Researcher: The target is the reductase component of flavin-dependent trigonelline monooxygenase, from Gammaproteobacteria.

Target sequence: MVELDQLLKYITQGVYVVGVADGEQTHAFTAAWVMQVSFSPVLLAISINPEHHSYQLLKRGGVCSINVLNKQQMDLAAHFGQSGIQDKMATGQWQVAKTGAPILQESLAYFDCKVSHEVEAGDHQLVICEVLDAGQLNTGVPMLYAETGTMDDSDVLYDK

Starting minibinder: MTVVEQILENPELTDRSKRVLRRLYEKKGGDDQETLRKMQFLIGNIPDKNLDRIVQEGLRELNQ

Backbone model:
């Protein structure tokens, strides 16, 4: 029998670095749970653990960037996907978005967003973000979450 | 007791955090270093305000 965690990998996901800022501090984290949820206004959703350090900055600042990684950027995905990294933002080249969110210059594309609202979704918050600006920064092929293999061993997150 | 085994007894962790940590520990063959290294990738997905601090304390203990 195919396990639930294996079946959930059929829900195709990209890999993104979400940049957050509160006007004093910036931070970033790797996320796969990002999707478009509206054409008008253009809305993206991010599912985030509300105990995550970056969530506090997102909540205070009300802004974020969503930065698309290419398939060659596994080291960036791993770097921003870890807790406990000192000077996490010293990796990568950053520019300031119109909202104040940090944009990762190495990404294929960015979306500069303000938070519209949030919806409780089990153990996560679904944060609805309005896209205010966007741009293509580099060329390449977007990274797929399935291509990260066992980087995060996420199968252990499921109770069975 | 190993470092991970001590963490599994820590009353500050949620039951969910302990279940995840135990599953990872078993998957890594009881290897403390590899278990805690991998937990660094999972902490962001587990709502538990004490987990990050406790994992970092364990990593520091192993590096002594």
């Amino acid at each position: 029998m195919v396990e639930l965690d294996q079946l959930l990998k059929y829900i195709t996901q990209g890999v993104y670095v979400v940049g957050v800022a509160d006007g004093e501090q910036t931070h970033a984290f790797t996320a796969a749970w990002v999707m478009q949820v509206s054409f008008s206004p253009v809305l993206l959703a991010i599912s985030i653990n509300p105990e995550h350090h970056s969530y506090q900055l997102l909540k205070r600042g009300g802004v974020c960037s969503i930065n698309v990684l290419n398939k060659q950027q596994m080291d960036l995905a791993a770097h921003f996907g870890q807790s406990g990294i000192q000077d996490k933002m010293a990796t990568g080249q950053w520019q300031v978005a119109k909202t104040g969110a940090p944009i990762l210059q190495e990404s294929l594309a960015y979306f500069d967003c303000k938070v519209s609202h949030e919806v409780e979704a089990g153990d996560h918050q679904l944060v609805i973000c309005e896209v205010l600006d966007a741009g293509q920064l580099n060329t390449g092929v977007p990274m797929l979450y399935a291509e990260t293999g066992t980087m995060d061993d996420s199968d252990v997150l499921y109770d069975k | 007791m190993t470092v991970v085994e001590q963490i599994l007894e820590n009353p500050e962790l949620t039951d969910r955090s302990k279940r995840v940590l135990r599953r990872l520990y078993e998957k890594k063959g009881g290897d403390d270093q590899e278990t805690l290294r991998k937990m660094q990738f999972l902490i962001g997905n587990i709502p538990d305000k004490n987990l990050d601090r406790i994992v970092q304390e364990g990593l520091r203990e192993l590096n002594q």

Modeller: All structures and binding outcomes here are computed predictions, not laboratory measurements.

Researcher: What does P47R do, in the binder loop after helix 3?

Modeller: The modelled interaction gets stronger, and P47R is kept. Proline lies against the target's Asn49 and Asp123, arginine against Pro50 and Asp123. A positive charge probably suits that acidic neighbour, although no salt bridge appears.

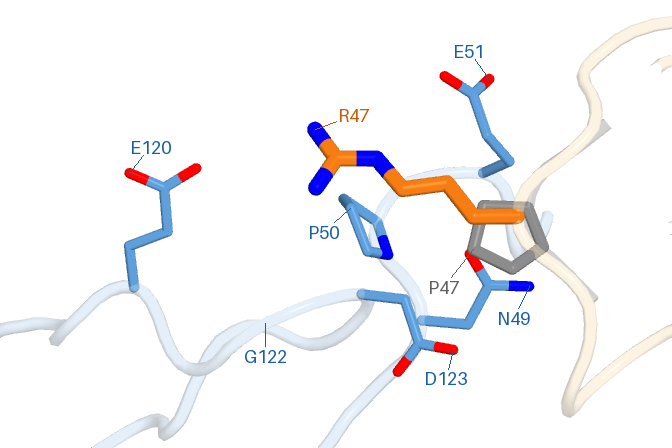
P47R near target Asn49, Pro50 and Asp123, with the old side chain gray, the new one orange and target residues blue. Here and below, any dashes link polar atoms that lie close in one sampled model; the text goes by what most predictions agree on, which may be fewer bonds.

Researcher: And R47Y at the same position?

Modeller: It comes out far behind in the prediction, so arginine stays. Tyrosine still touches the target's Pro50 and hydrogen-bonds to Glu51, but leaves Asp123, while binder Leu42 loses target Val156. The new bond apparently cannot make up for those losses and the missing charge.

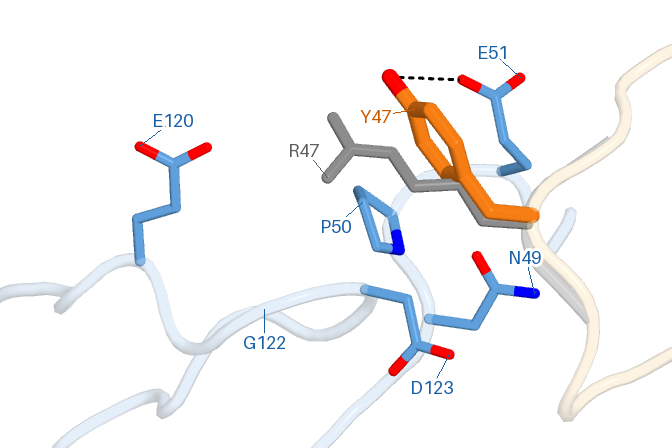
R47Y near target Pro50, Glu51 and Asp123.

Researcher: What about T2S together with Q40R and N45Y in helix 3?

Modeller: This round comes out ahead in the prediction, and all three join the running best. Position 2 has no lasting target contact either way. Arg40 keeps the backbone-to-backbone bond with target Ser83, drops a second bond there and leans on Gln82. Tyr45 retains asparagine's contact with target Leu157 and adds packing and a hydrogen bond to Asp152. That looks useful, but no substitution can be credited alone.

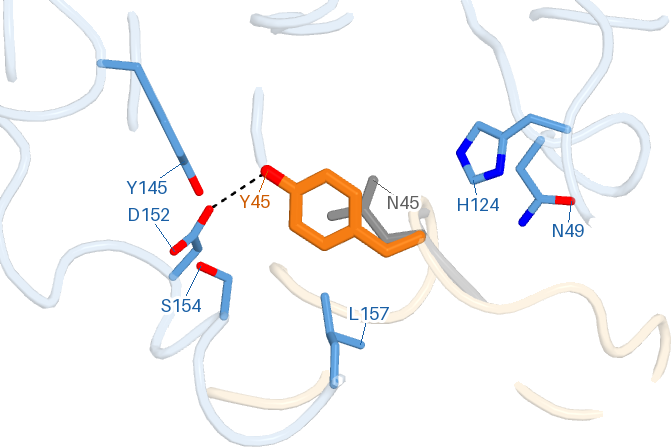
N45Y near target Asp152 and Leu157.

Researcher: How do L24F in helix 2, F41W and L42E fare together?

Modeller: The modelled interaction gets much weaker, with no reliable placement of the binder. In the running best, both leucines touch target Val156, Leu42 also meets Leu157, and Phe41 nestles against Ala78, Gln82, Met151 and Asp152. Larger rings may crowd these sites, and glutamate brings charge to a hydrophobic patch. All three are dropped.

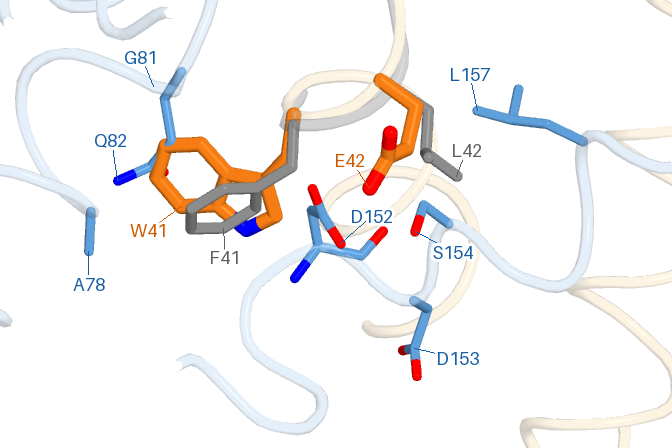
F41W and L42E near target Ala78, Gln82 and Leu157, with the variant overlaid on the earlier design's pose.

Researcher: What happens with I43A, in helix 3?

Modeller: It falls behind in the prediction. Isoleucine rests on target Ser83, whereas alanine only grazes Ser83 and Asn49. Binder Arg40 and Asp52 gain hydrogen bonds to Ser83, but the lost bulk seems to matter more. Ile43 stays.

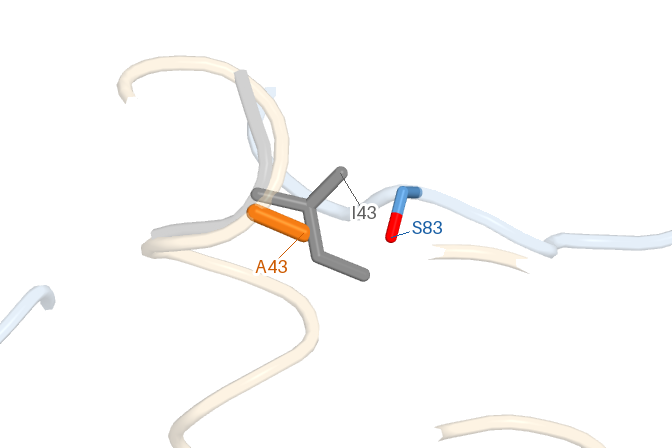
I43A beside target Ser83.

Researcher: And L42M on its own?

Modeller: Predicted binding weakens sharply, so Leu42 remains. Methionine keeps the target's Val156 and Leu157 and also reaches Asp153. Despite some gains elsewhere, binder Phe41 loses target Met151 and Asp152, and Tyr45 loses its bond to Asp152. Leucine's compact, branched shape may be what lets those neighbours sit well.

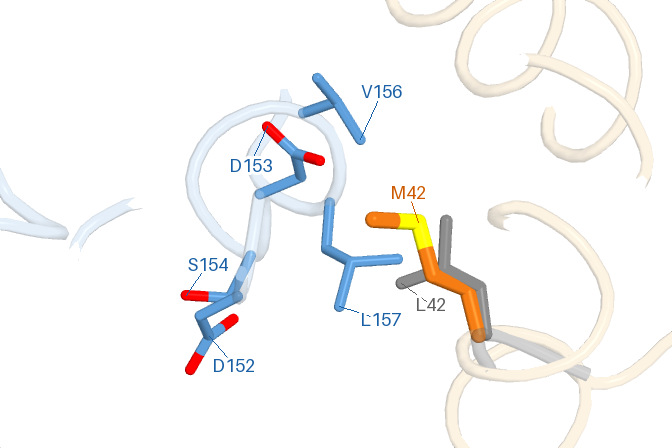
L42M near target Asp153, Val156 and Leu157.

Researcher: What does R40F do?

Modeller: The modelled interaction gets weaker, and Arg40 stays. The backbone bond to target Ser83 survives, as it needs no particular side chain, but packing moves from Gln82 to Ser83 and Gly84. A nonpolar ring may suit this polar stretch less well.

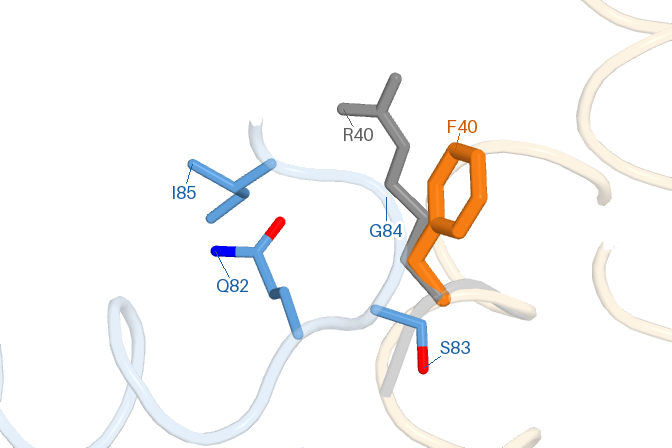
R40F near target Gln82, Ser83 and Gly84.

Researcher: How about R23L, in helix 2?

Modeller: It lands far behind in the prediction and is discarded. Arginine lies against target Val156, hydrogen-bonds to its backbone and forms a salt bridge with Asp159. Leucine keeps only the packing, and binder Val20 and Arg47 each lose a contact. Arginine's charged tip appears to be an important anchor.

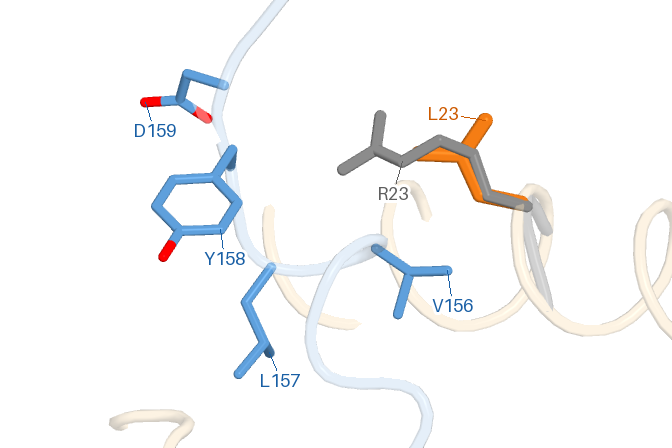
R23L near target Val156 and Asp159.

Researcher: What comes of combining R19M in helix 2 with Y45Q and R47D?

Modeller: The trio comes out far behind, and the prediction offers no trustworthy pose. Methionine cannot form Arg19's salt bridge with target Asp159, glutamine lacks the ring that Tyr45 lays against Asp152 and Leu157, and Asp47 would face the like-charged Asp123. Any of these could contribute, and none is kept.

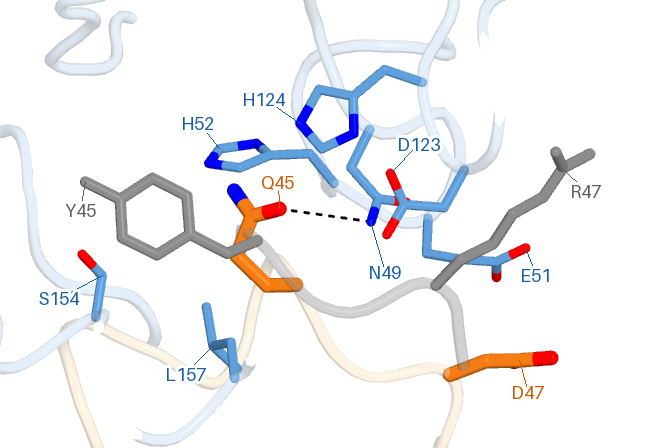
Y45Q and R47D near target Glu51, Asp123 and Leu157.

Researcher: And R19Q, R23N and the loop substitution D48L?

Modeller: Again the modelled interaction is much weaker, and the binder's position is uncertain. Binder Asp48 only brushes target Glu51, but both arginines pair with target Asp159. Losing two salt bridges to neutral amides is a plausible cause, though not an isolated one. The running best stands.

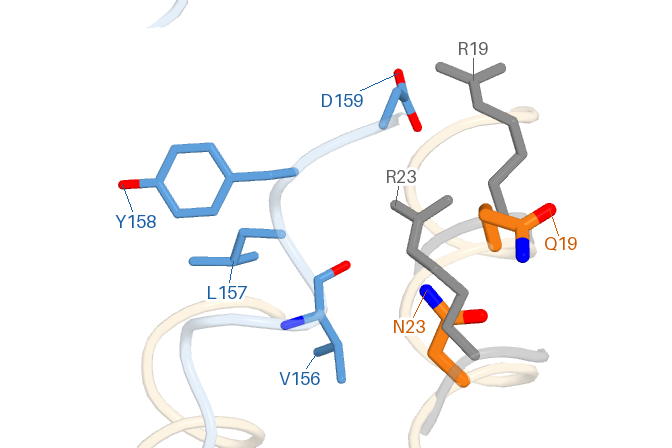
R23N and R19Q near target Val156 and Asp159, with the variant overlaid on the earlier design's pose.

Researcher: What about R23K, R40V and, in the loop, I46V?

Modeller: They finish far behind in the prediction, without a dependable binding arrangement, and are dropped. Lysine keeps the charge but may not bridge the target's Val156 backbone and Asp159 as arginine does. Valine shortens the side chains that touch target Gln82 from position 40 and Leu157 from position 46. Their effects cannot be separated.

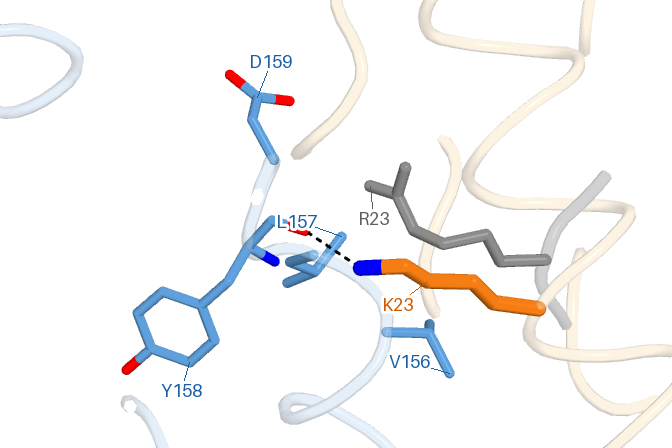
R23K near target Val156 and Asp159.

Researcher: How does K27R fare, in helix 2?

Modeller: The modelled interaction weakens, so Lys27 stays. Both side chains form salt bridges with target Asp153 and Asp155, but arginine lacks lysine's packing on Asp153, and binder Val20 loses target Val156. With charge unchanged, fit is the likely difference.

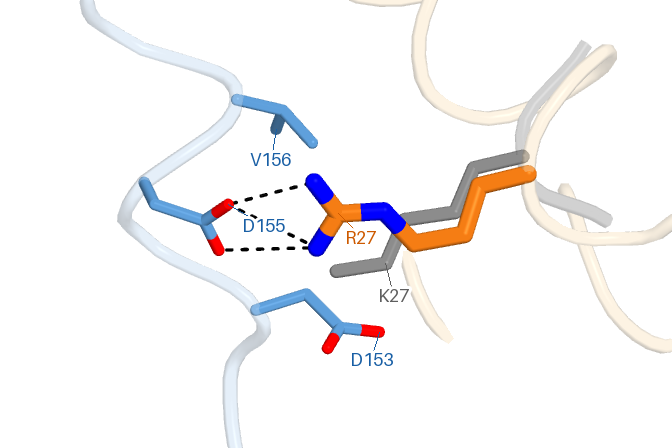
K27R near target Asp153 and Asp155.

Researcher: What do L42F, Y45F and D52N, in helix 4, do together?

Modeller: The prediction puts them well behind, and none carries forward. Phe42 adds target Asp153 to leucine's contacts, and binder Phe41 loses target Met151, both as with L42M. Lacking a hydroxyl, Phe45 gives up target Asp152 and lies against Asn49, Asp123, His124 and Leu157. Position 52 loses its faint touch on target Ser83 and Gly84. Helix 3 may be seated less well, but no single cause is established.

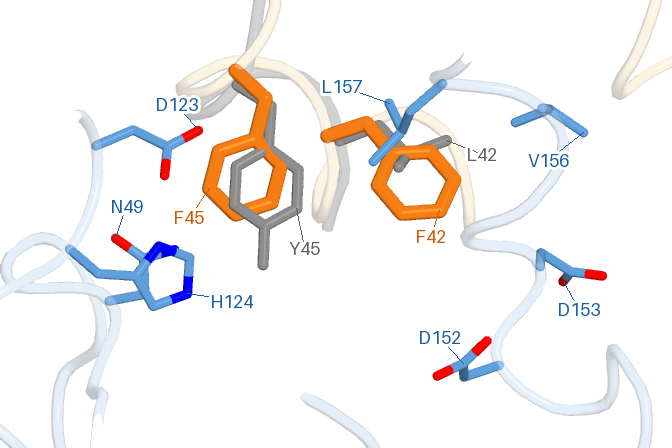
Y45F and L42F near target Asp152, Val156 and Leu157, with the old binder overlaid on the new pose.

Researcher: And R16H, R19I and K28P, all in helix 2?

Modeller: Predicted binding drops steeply, leaving the running best unchanged. His16 hardly reaches target Leu157, whose backbone Arg16 hydrogen-bonds to. Ile19 and Pro28 forfeit salt bridges to target Asp159 and Asp153, respectively. Proline may also disturb the helix, so there are several possible causes.

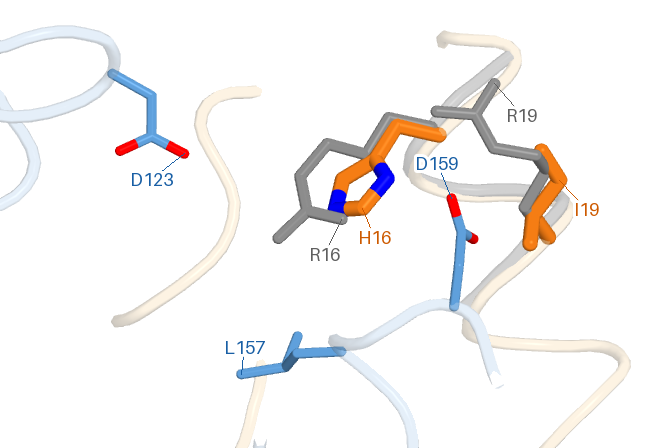
R16H and R19I near target Leu157 and Asp159.

Researcher: What about R16Y?

Modeller: The modelled interaction gets much stronger, and this becomes the running best. Tyrosine hydrogen-bonds to the target's Leu157 backbone as arginine does, and binder Arg40 gains a bond to target Ser83. A rigid ring might hold its donor more steadily while reaching farther than histidine, but the contacts alone do not explain so large a gain.

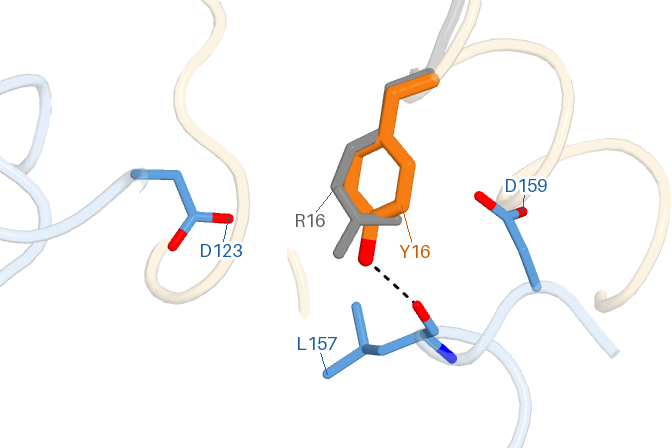
R16Y near target Asp123, Leu157 and Asp159.

Researcher: And R40H on that design?

Modeller: It comes out behind in the prediction, so Arg40 is retained. Histidine keeps the backbone-to-backbone bond with target Ser83, has another bond to that residue and adds packing on Gln82. These contacts do not account for the decline, though losing positive charge against an acidic target could.

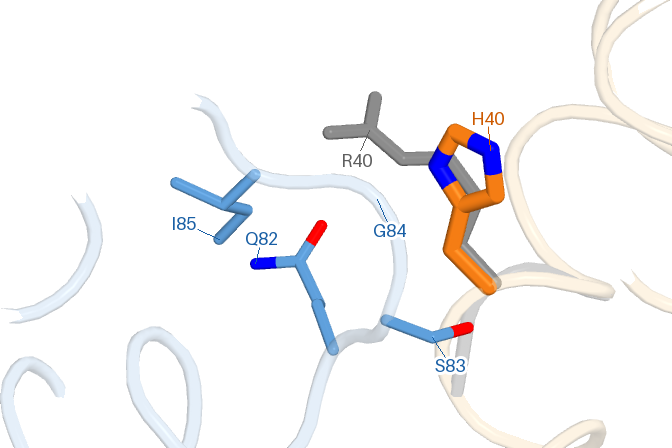
R40H near target Gln82 and Ser83.

Researcher: Which design is best overall?

Modeller: The one carrying T2S, R16Y, Q40R, N45Y and P47R. It is far ahead of the start in the prediction, and its modelled interface is confident.

Final sequence: MSVVEQILENPELTDYSKRVLRRLYEKKGGDDQETLRKMRFLIGYIRDKNLDRIVQEGLRELNQ

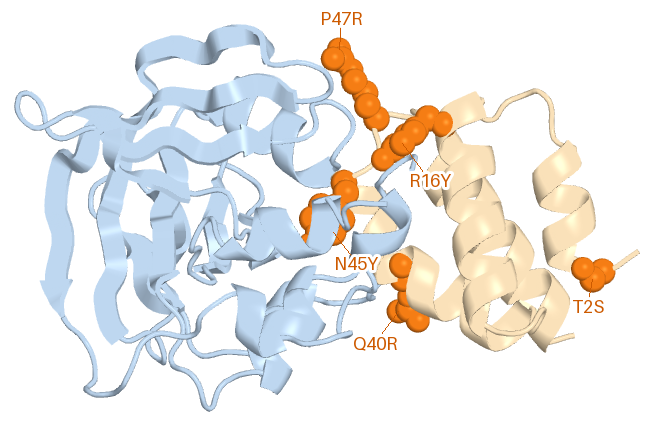
The final complex, with the target pale blue, the binder pale orange and side chains that differ from the start as orange spheres.

Researcher: What does this target want from a binder?

Modeller: The predictions favor a hydrophobic centre bordered by positive charge. Binder Val20, Leu24, Leu42 and Ile46 cover the target's Val156 and Leu157 patch, Phe41 sits against Ala78 and Met151, and Ile43 supplies bulk at Ser83. Around them, binder Arg19 and Arg23 pair with target Asp159, Lys27 with Asp153 and Asp155, and Lys28 and Lys38 with Asp153.

Tyrosine is favored at binder position 16, bonding to the target's Leu157 backbone, and is retained at 45, bonding to Asp152, though that choice is never tested alone. Arginine is preferred at 47, beside target Asp123, and at 40, where the backbone bonds to Ser83.

The predictions argue against removing charge at 23, 40 or 47, shrinking Ile43, or assuming that conservative substitutions such as L42M and K27R are harmless. Extra contacts seem to offer little when they unsettle existing ones.